The binding site on this GRAM domain-containing protein asks a binder to do two kinds of chemistry at once. It must cover exposed leucine, isoleucine and proline side chains, while accommodating the charged groups and backbone polar atoms that lie among them. All structures and binding effects described here were computed, and none was measured.

Target sequence: MQDATLKSITATVQNGVAKADGKFWITETDIHFAPYNKDYGLGPLKIERSSISKVEKCLGKGAGILPITSDAIEVSLLDGSTFQFIVSNPNELVVLLSK

Starting minibinder, 74 residues: NPGPAPMSRAADQTAAALLAGDPNKAERYAKKFERKIKSLDMPPDAATNYNRQIKTLKRYVRLLKRIQKALGLQ

Modelled complex:
Amino acid sequence: MQDATLKSITATVQNGVAKADGKFWITETDIHFAPYNKDYGLGPLKIERSSISKVEKCLGKGAGILPITSDAIEVSLLDGSTFQFIVSNPNELVVLLSK
Amino acid sequence: NPGPAPMSRAADQTAAALLAGDPNKAERYAKKFERKIKSLDMPPDAATNYNRQIKTLKRYVRLLKRIQKALGLQ
Repeated sequence: MQDATLKSITATVQNGVAKADGKFWITETDIHFAPYNKDYGLGPLKIERSSISKVEKCLGKGAGILPITSDAIEVSLLDGSTFQFIVSNPNELVVLLSK
Repeated sequence: NPGPAPMSRAADQTAAALLAGDPNKAERYAKKFERKIKSLDMPPDAATNYNRQIKTLKRYVRLLKRIQKALGLQ
């Protein structure tokens, strides 16, 4: 059946020094991220929500080191991989994605 | 929709200048970042996020300038 969008926002994925701005949306089954510029190799991403072990707040960083915002989340998967997204309302997303 | 590209690059350029100990360069990048936010048509949540980042980066610039003055590096 159709997988309706529950939330759609702008986000920045960060992976060490690498970042990509893009569209972030959540359905009942998945987290999706579509970078505005695919050339950075940071997406698109489709993360099955059933694969998530933990979602928690983290720091958004400049140049991979300098904390520049507390408005970010880390999504940890059961296989040990993690994804970090800078978002404007991280508390709401932690609640939503922890269900 | 190109969205707020290349906003994360501008933030990173500012941060990199700060980490290199060059607050004047960081200030120039922060001004460039601020101009991009004002000139691009972006969603309110993105604008809120980037304005918070600029505020923090500007505080780092002021702090680094004060530290360098105290250490006799300016």

The binder met the site with two helices. Helix 1 ran from the target's Tyr36, past Lys19 and Asp21, to Ile65 and Leu66. Helix 3 stretched from the target's Thr10 to Pro67 and Ile68. Each step edited the template, meaning the best design so far, and was ranked against it.

## Step 1: P4H

Pro4, early in binder helix 1, rested against the target's Tyr36. Replacing it with histidine left the ranking essentially unchanged, and the template stayed. His4 kept the contact and added a hydrogen bond to Tyr36, which may have done little more than replace bonds to water.

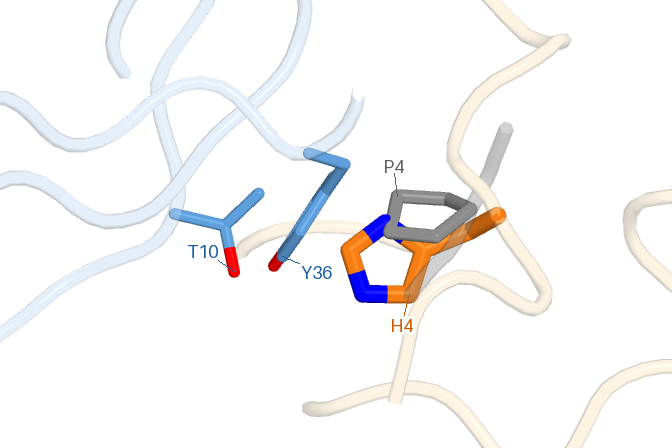
P4H near target Thr10 and Tyr36, with the old side chain in gray, the new one in orange and target residues in blue. Here and below, any dashes link polar atoms that lie close in one sampled model; some don't hold up in repeat predictions, and the text doesn't count them.

## Step 2: Y60K

In binder helix 3, Tyr60 lay against target Leu66 and Pro67 and hydrogen-bonded to the Pro67 backbone. Lysine here was computed to be unfavorable. It retained only the Leu66 contact, and binder Asp12 lost its packing against target Ala63. A flexible, charged chain probably substituted poorly for a ring that both covered nonpolar surface and positioned a hydrogen bond.

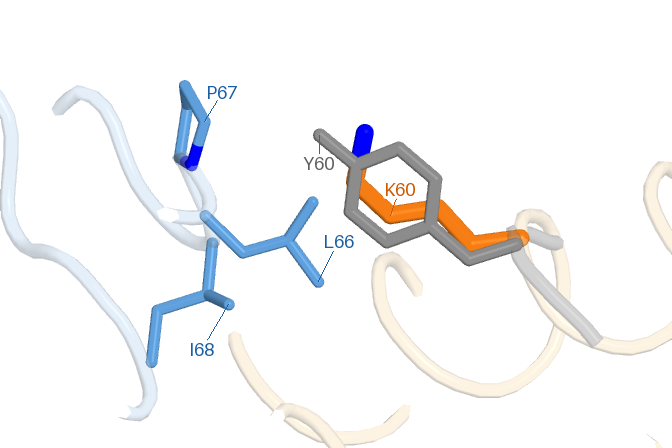
Y60K beside target Leu66, Pro67 and Ile68.

## Step 3: D45A, Q53V, Y60W

Three helix 3 residues changed together: Asp45, which bonded to the target's Thr10 backbone, Gln53, which contacted Ile68 and Thr69, and Tyr60, over Leu66 and Pro67. The variant ranked far lower and could not be placed reliably on the target. Lost hydrogen bonds and altered shape are plausible causes, but no single edit can be blamed.

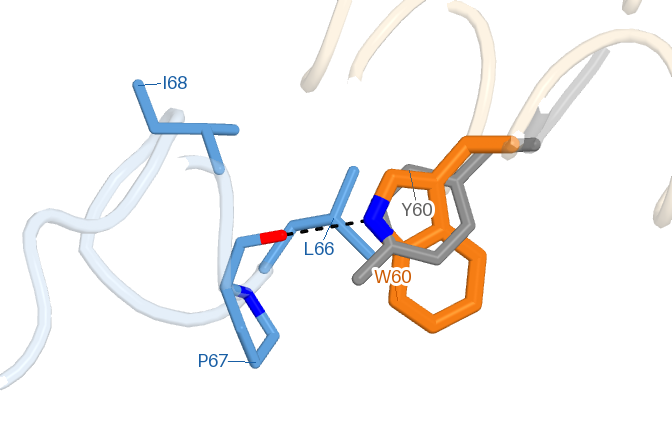
Y60W with target Leu66, Pro67 and Ile68.

## Step 4: A16L

Ala16 in binder helix 1 only grazed the target's Ala63. With leucine there, the design ranked about level and was not kept. Leu16 reached Ala63, but binder Asp12 and Leu18 lost their packing against Ala63 and Leu66 respectively, so gains and losses may have cancelled.

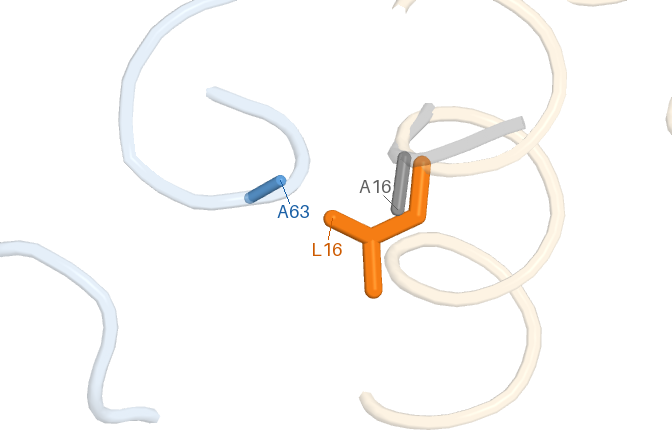
A16L next to target Ala63.

## Step 5: R52S

Arg52 of helix 3 formed a salt bridge with target Asp71 and a hydrogen bond to the Ser88 backbone. The edit to serine was computed to be neutral, leaving the template as it was. Ser52 merely brushed target Ile68 and Thr69, and binder Tyr60 no longer packed against Pro67. The arginine's bonds perhaps repaid little more than the cost of desolvating and ordering it.

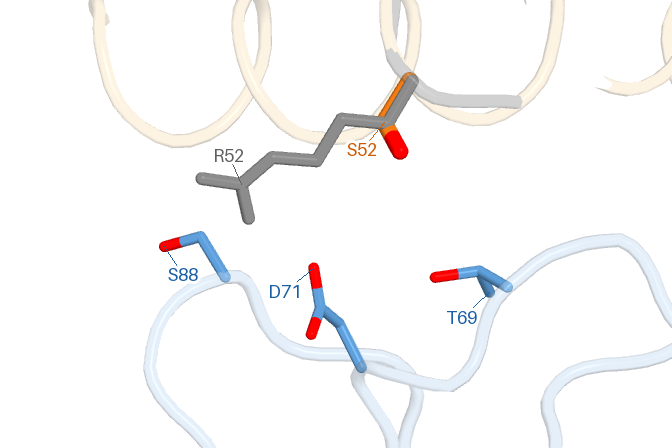
R52S among target Thr69, Asp71 and Ser88.

## Step 6: N49M

Asn49, also in helix 3, made only glancing contact with target Ile86 and Val87. Methionine ranked higher, and this variant became the template. Met49 settled against target Thr10, Ala11, Ile86, Val87 and Ser88. Binder Thr48 also gained contact with Ser88, although Asp12 lost its packing against target Ala63. The longer, nonpolar side chain likely filled a partly hydrophobic recess that asparagine had left open.

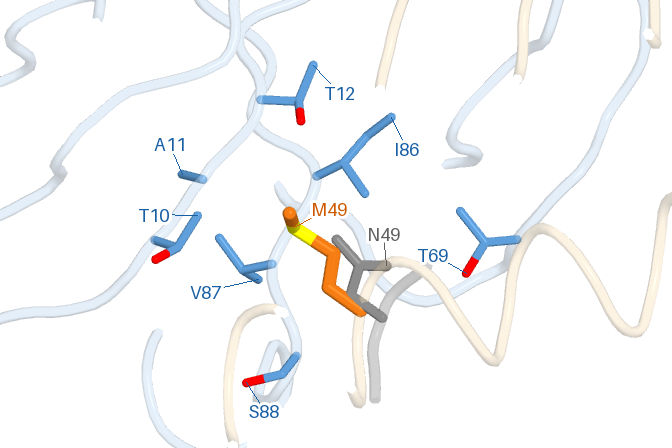
N49M with target Thr10, Ala11, Ile86, Val87 and Ser88.

## Step 7: P6G

Pro6 in helix 1 sat at the edge of contact with target Asp21. Glycine made no appreciable difference to the ranking, so the template kept proline. Gly6 was just as peripheral, suggesting that the interface drew little from this side chain.

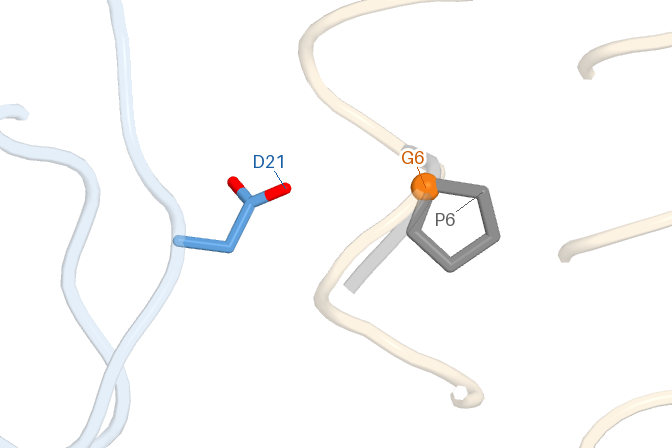
P6G near target Asp21.

## Step 8: S8N

Ser8 of helix 1 nestled against target Lys19 and hydrogen-bonded to Asp21 through both backbone and side chain. The asparagine variant ranked lower. Asn8 touched both target residues but made neither bond, and a new contact between binder Ala5 and target Tyr40 did not compensate. The spacing here seemed to suit a short hydroxyl better than a longer amide.

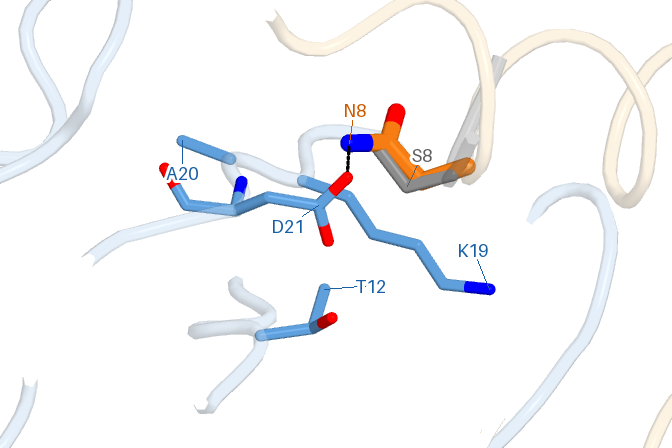
S8N facing target Thr12, Lys19, Ala20 and Asp21.

## Step 9: S8H, A15S, Y50N

This step edited binder Ser8 again, along with Ala15, which sat against target Gly62 and Leu66, and Tyr50 of helix 3, which touched and hydrogen-bonded to Asp21. The combination was computed to be strongly unfavorable, and no dependable binding arrangement emerged. Disturbing two partners of Asp21 while making a nonpolar contact polar could explain this, though the effects cannot be separated.

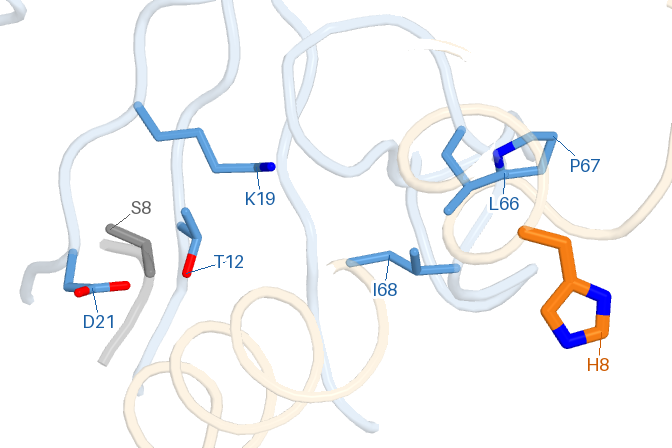
S8H, laid onto the template's pose, with target residues including Thr12, Lys19 and Asp21.

## Step 10: R52E

Glutamate reversed the charge of binder Arg52, which had been paired with target Asp71 and bonded to the Ser88 backbone. The ranking hardly moved, and the edit was not carried forward. Glu52 lost those interactions and put a negative charge near Asp71. The contacts alone do not explain this tolerance, although water may have screened the repulsion.

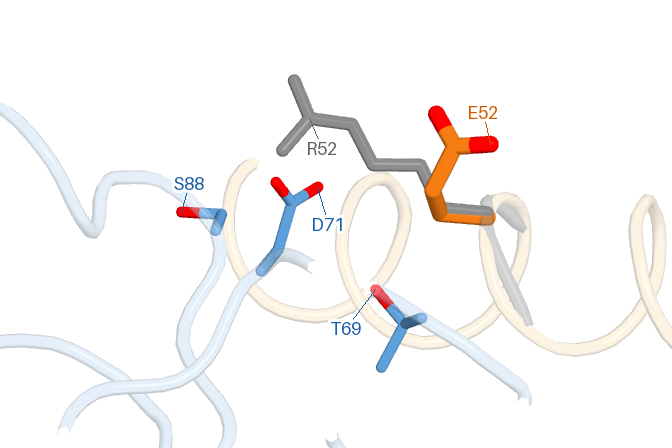
R52E alongside target Thr69, Asp71 and Ser88.

## Step 11: L18F

Leu18 in helix 1 leaned on the target's Leu66. Phenylalanine ranked about the same, and leucine stayed. Phe18 held the same contact and binder Asp12 regained its packing against Ala63, but binder Leu19 and Met49 drew away from target Ile65 and Thr10 respectively. The ring apparently redistributed the packing without improving it.

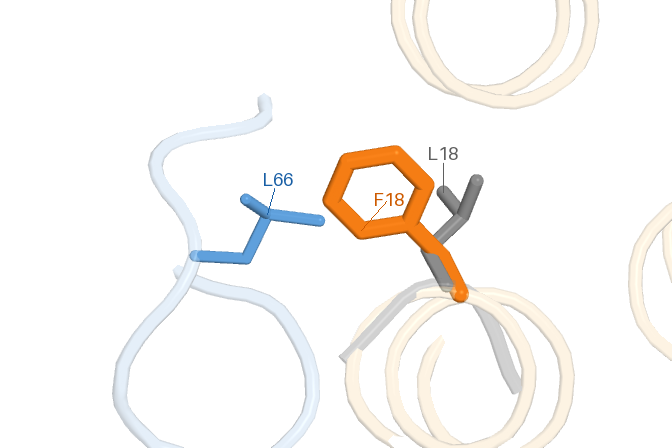
L18F beside target Leu66.

## Step 12: A15L, A46I, Q53A

Two binder alanines grew: Ala15, against target Gly62 and Leu66, and Ala46, against Thr10. Meanwhile binder Gln53, which lay on Ile68 and Thr69, was cut back. This design ranked far below the template, and its position on the target was uncertain. Crowding at two close contacts and a gap at the third are possible reasons, none tested alone.

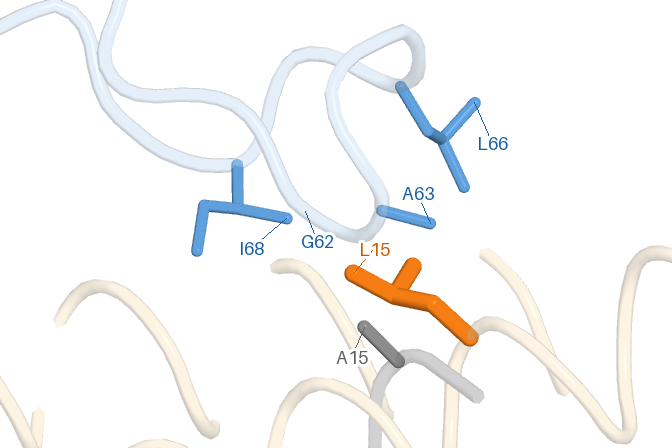
A15L with target Gly62, Ala63, Leu66 and Ile68.

## Step 13: P4L

Binder Pro4, still resting on target Tyr36, now became leucine. The edit was computed to be favorable and joined N49M in the template. Leu4 kept the contact, and binder Asn1 also came to lie against Tyr36. Since histidine had made no difference, simply removing proline seems an insufficient explanation. A pliable aliphatic side chain may have fitted the aromatic ring better than either.

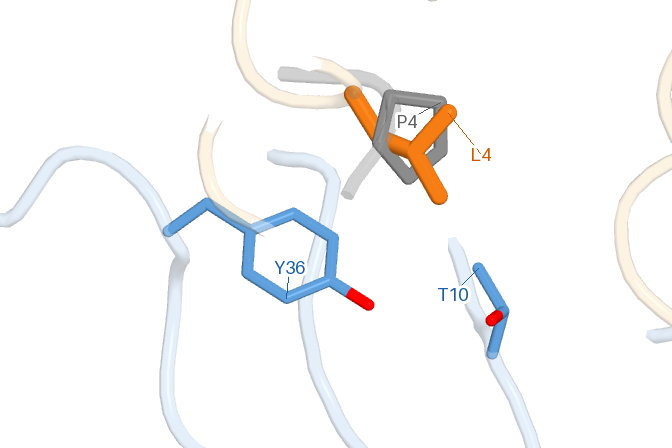
P4L near target Thr10 and Tyr36.

## Step 14: P6G, A11V, I54L

Of these binder residues, Pro6 skimmed target Asp21, while Ala11 in helix 1 and Ile54 in helix 3 had no consistent target contact. Together the edits ranked higher, and all three entered the template.

Gly6 remained marginal, Val11 lightly touched target Lys19 and Ile68, and Leu54 stayed clear of the target. Binder Met7 recovered a backbone hydrogen bond to Asp21 seen in the starting design, while Tyr50 and Leu57 lost packing against target Asp21 and Ile68 respectively. These contacts do not readily explain the gain. P6G alone had been neutral on an earlier template, so a subtle adjustment of the helices involving the other edits is plausible.

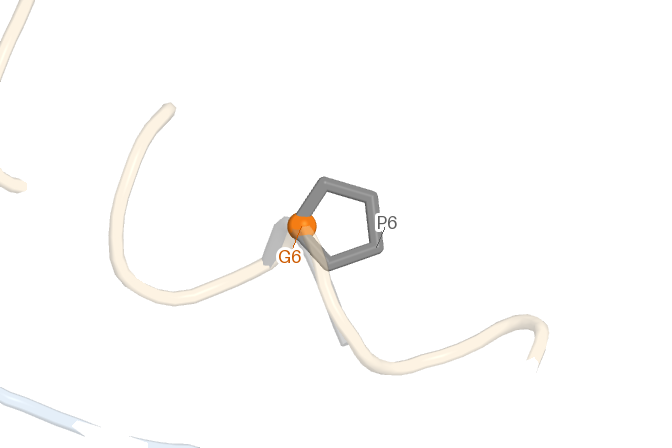
P6G, with no target residue close enough to be drawn.

## Step 15: R52A

Binder Arg52, still engaging target Asp71 and the Ser88 backbone, was trimmed to alanine. The computed effect was negligible, and the template was retained. Ala52 had only faint contact with target Ile68, Thr69 and Asp71, again suggesting that the salt bridge added little net predicted affinity.

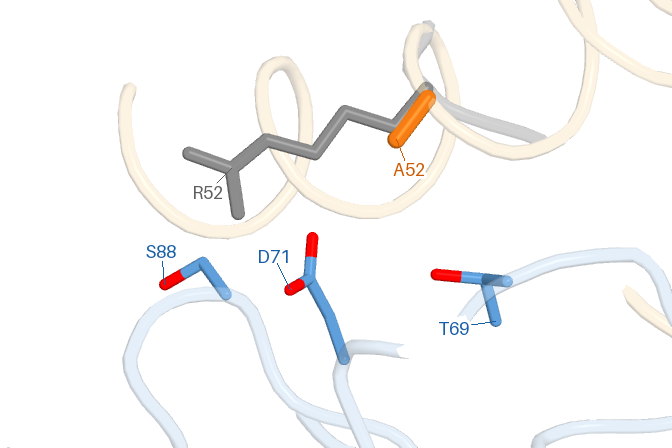
R52A with target Thr69, Asp71 and Ser88.

## Step 16: R9V, A15I, L57R

Binder Arg9 and Leu57 scarcely reached target Tyr40 and Ile68 respectively, whereas Ala15 fitted against Gly62 and Leu66. Editing all three was computed to be highly unfavorable. Val9 and Arg57 stayed marginal, and Ile15 extended its contacts to target Ala63 and Ile68. However, binder Asp12 lost packing against Lys19 and Ala63, and Leu18 against Leu66. Isoleucine may have propped helix 1 away from the target, but valine's poor helix propensity or the new charge near Ile68 could also have contributed.

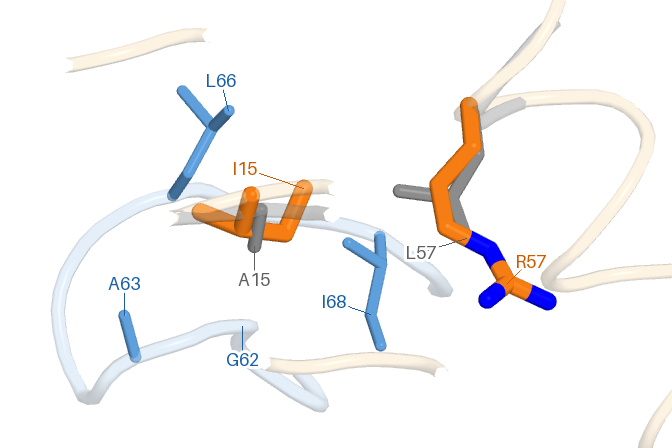
A15I and L57R with target Gly62, Ala63, Leu66 and Ile68.

## Step 17: N1I, L4H, M7R

At the binder's amino terminus, Asn1 and Leu4 both lay against target Tyr36, and Met7 made a backbone hydrogen bond to Asp21. The triple variant ranked lower. His4 still met Tyr36, but Ile1 and the unedited Ala5 no longer did. Arg7 lacked the bond to Asp21, although binder Tyr50 regained packing there. Poorer coverage of Tyr36 would fit the earlier results at position 4, but the other edits may share responsibility.

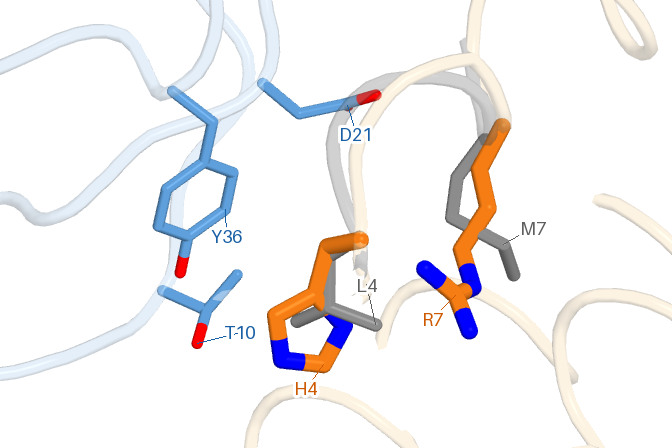
L4H and M7R near target Thr10, Asp21 and Tyr36.

## Step 18: R52N

Asparagine replaced binder Arg52, the partner of target Asp71 and Ser88. The variant ranked on a par with the template and did not displace it. Asn52 made a hydrogen bond to Asp71 in place of the arginine's contacts, at a position that appeared largely indifferent to its side chain.

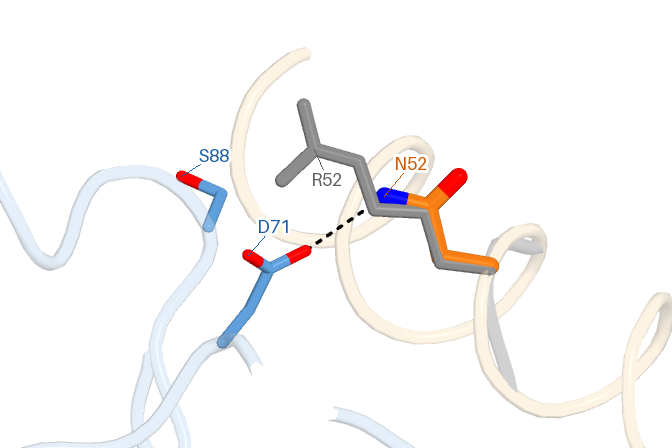
R52N beside target Asp71 and Ser88.

## The resulting design

The best design overall was the template from step 14, carrying P4L, P6G, A11V, N49M and I54L. It ranked far higher than the start, and its interface was predicted with confidence.

Final sequence: NPGLAGMSRAVDQTAAALLAGDPNKAERYAKKFERKIKSLDMPPDAATMYNRQLKTLKRYVRLLKRIQKALGLQ

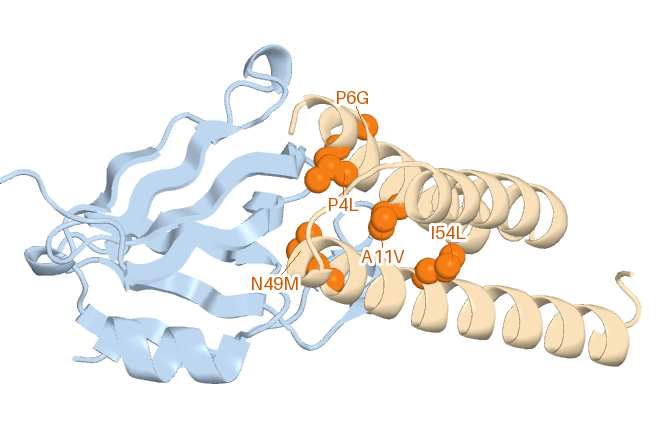
The whole final complex, with the target in pale blue, the binder in pale orange and side chains that differ from the start as orange spheres.

## What this target wants

The predictions favored flexible nonpolar side chains at two binder positions: methionine at 49, between the target's Thr10 and Ala11 and its Ile86 to Ser88 stretch, and leucine at 4, against Tyr36. They also favored keeping two precise polar contacts, the small hydroxyl of binder Ser8 at target Asp21 and the aromatic Tyr60 over Leu66 and Pro67, bonded to the backbone. Binder Gly6, Val11 and Leu54 were favored as a set.

By the same predictions, asparagine at 8 and lysine at 60 are best avoided. Alanine is the safer choice at 15, since every variant that changed it ranked far lower, though always with other edits present. The same qualified caution applies to binder Gln53, and more weakly to Asp45, Ala46 and Tyr50. Extra bulk at 16 or 18 brought no computed benefit, and position 52 accepted positive, negative and neutral side chains alike. Above all, the predictions favored filling the recess at 49 and covering the target's Tyr36 while preserving the hydrogen bonds of binder Ser8 and Tyr60.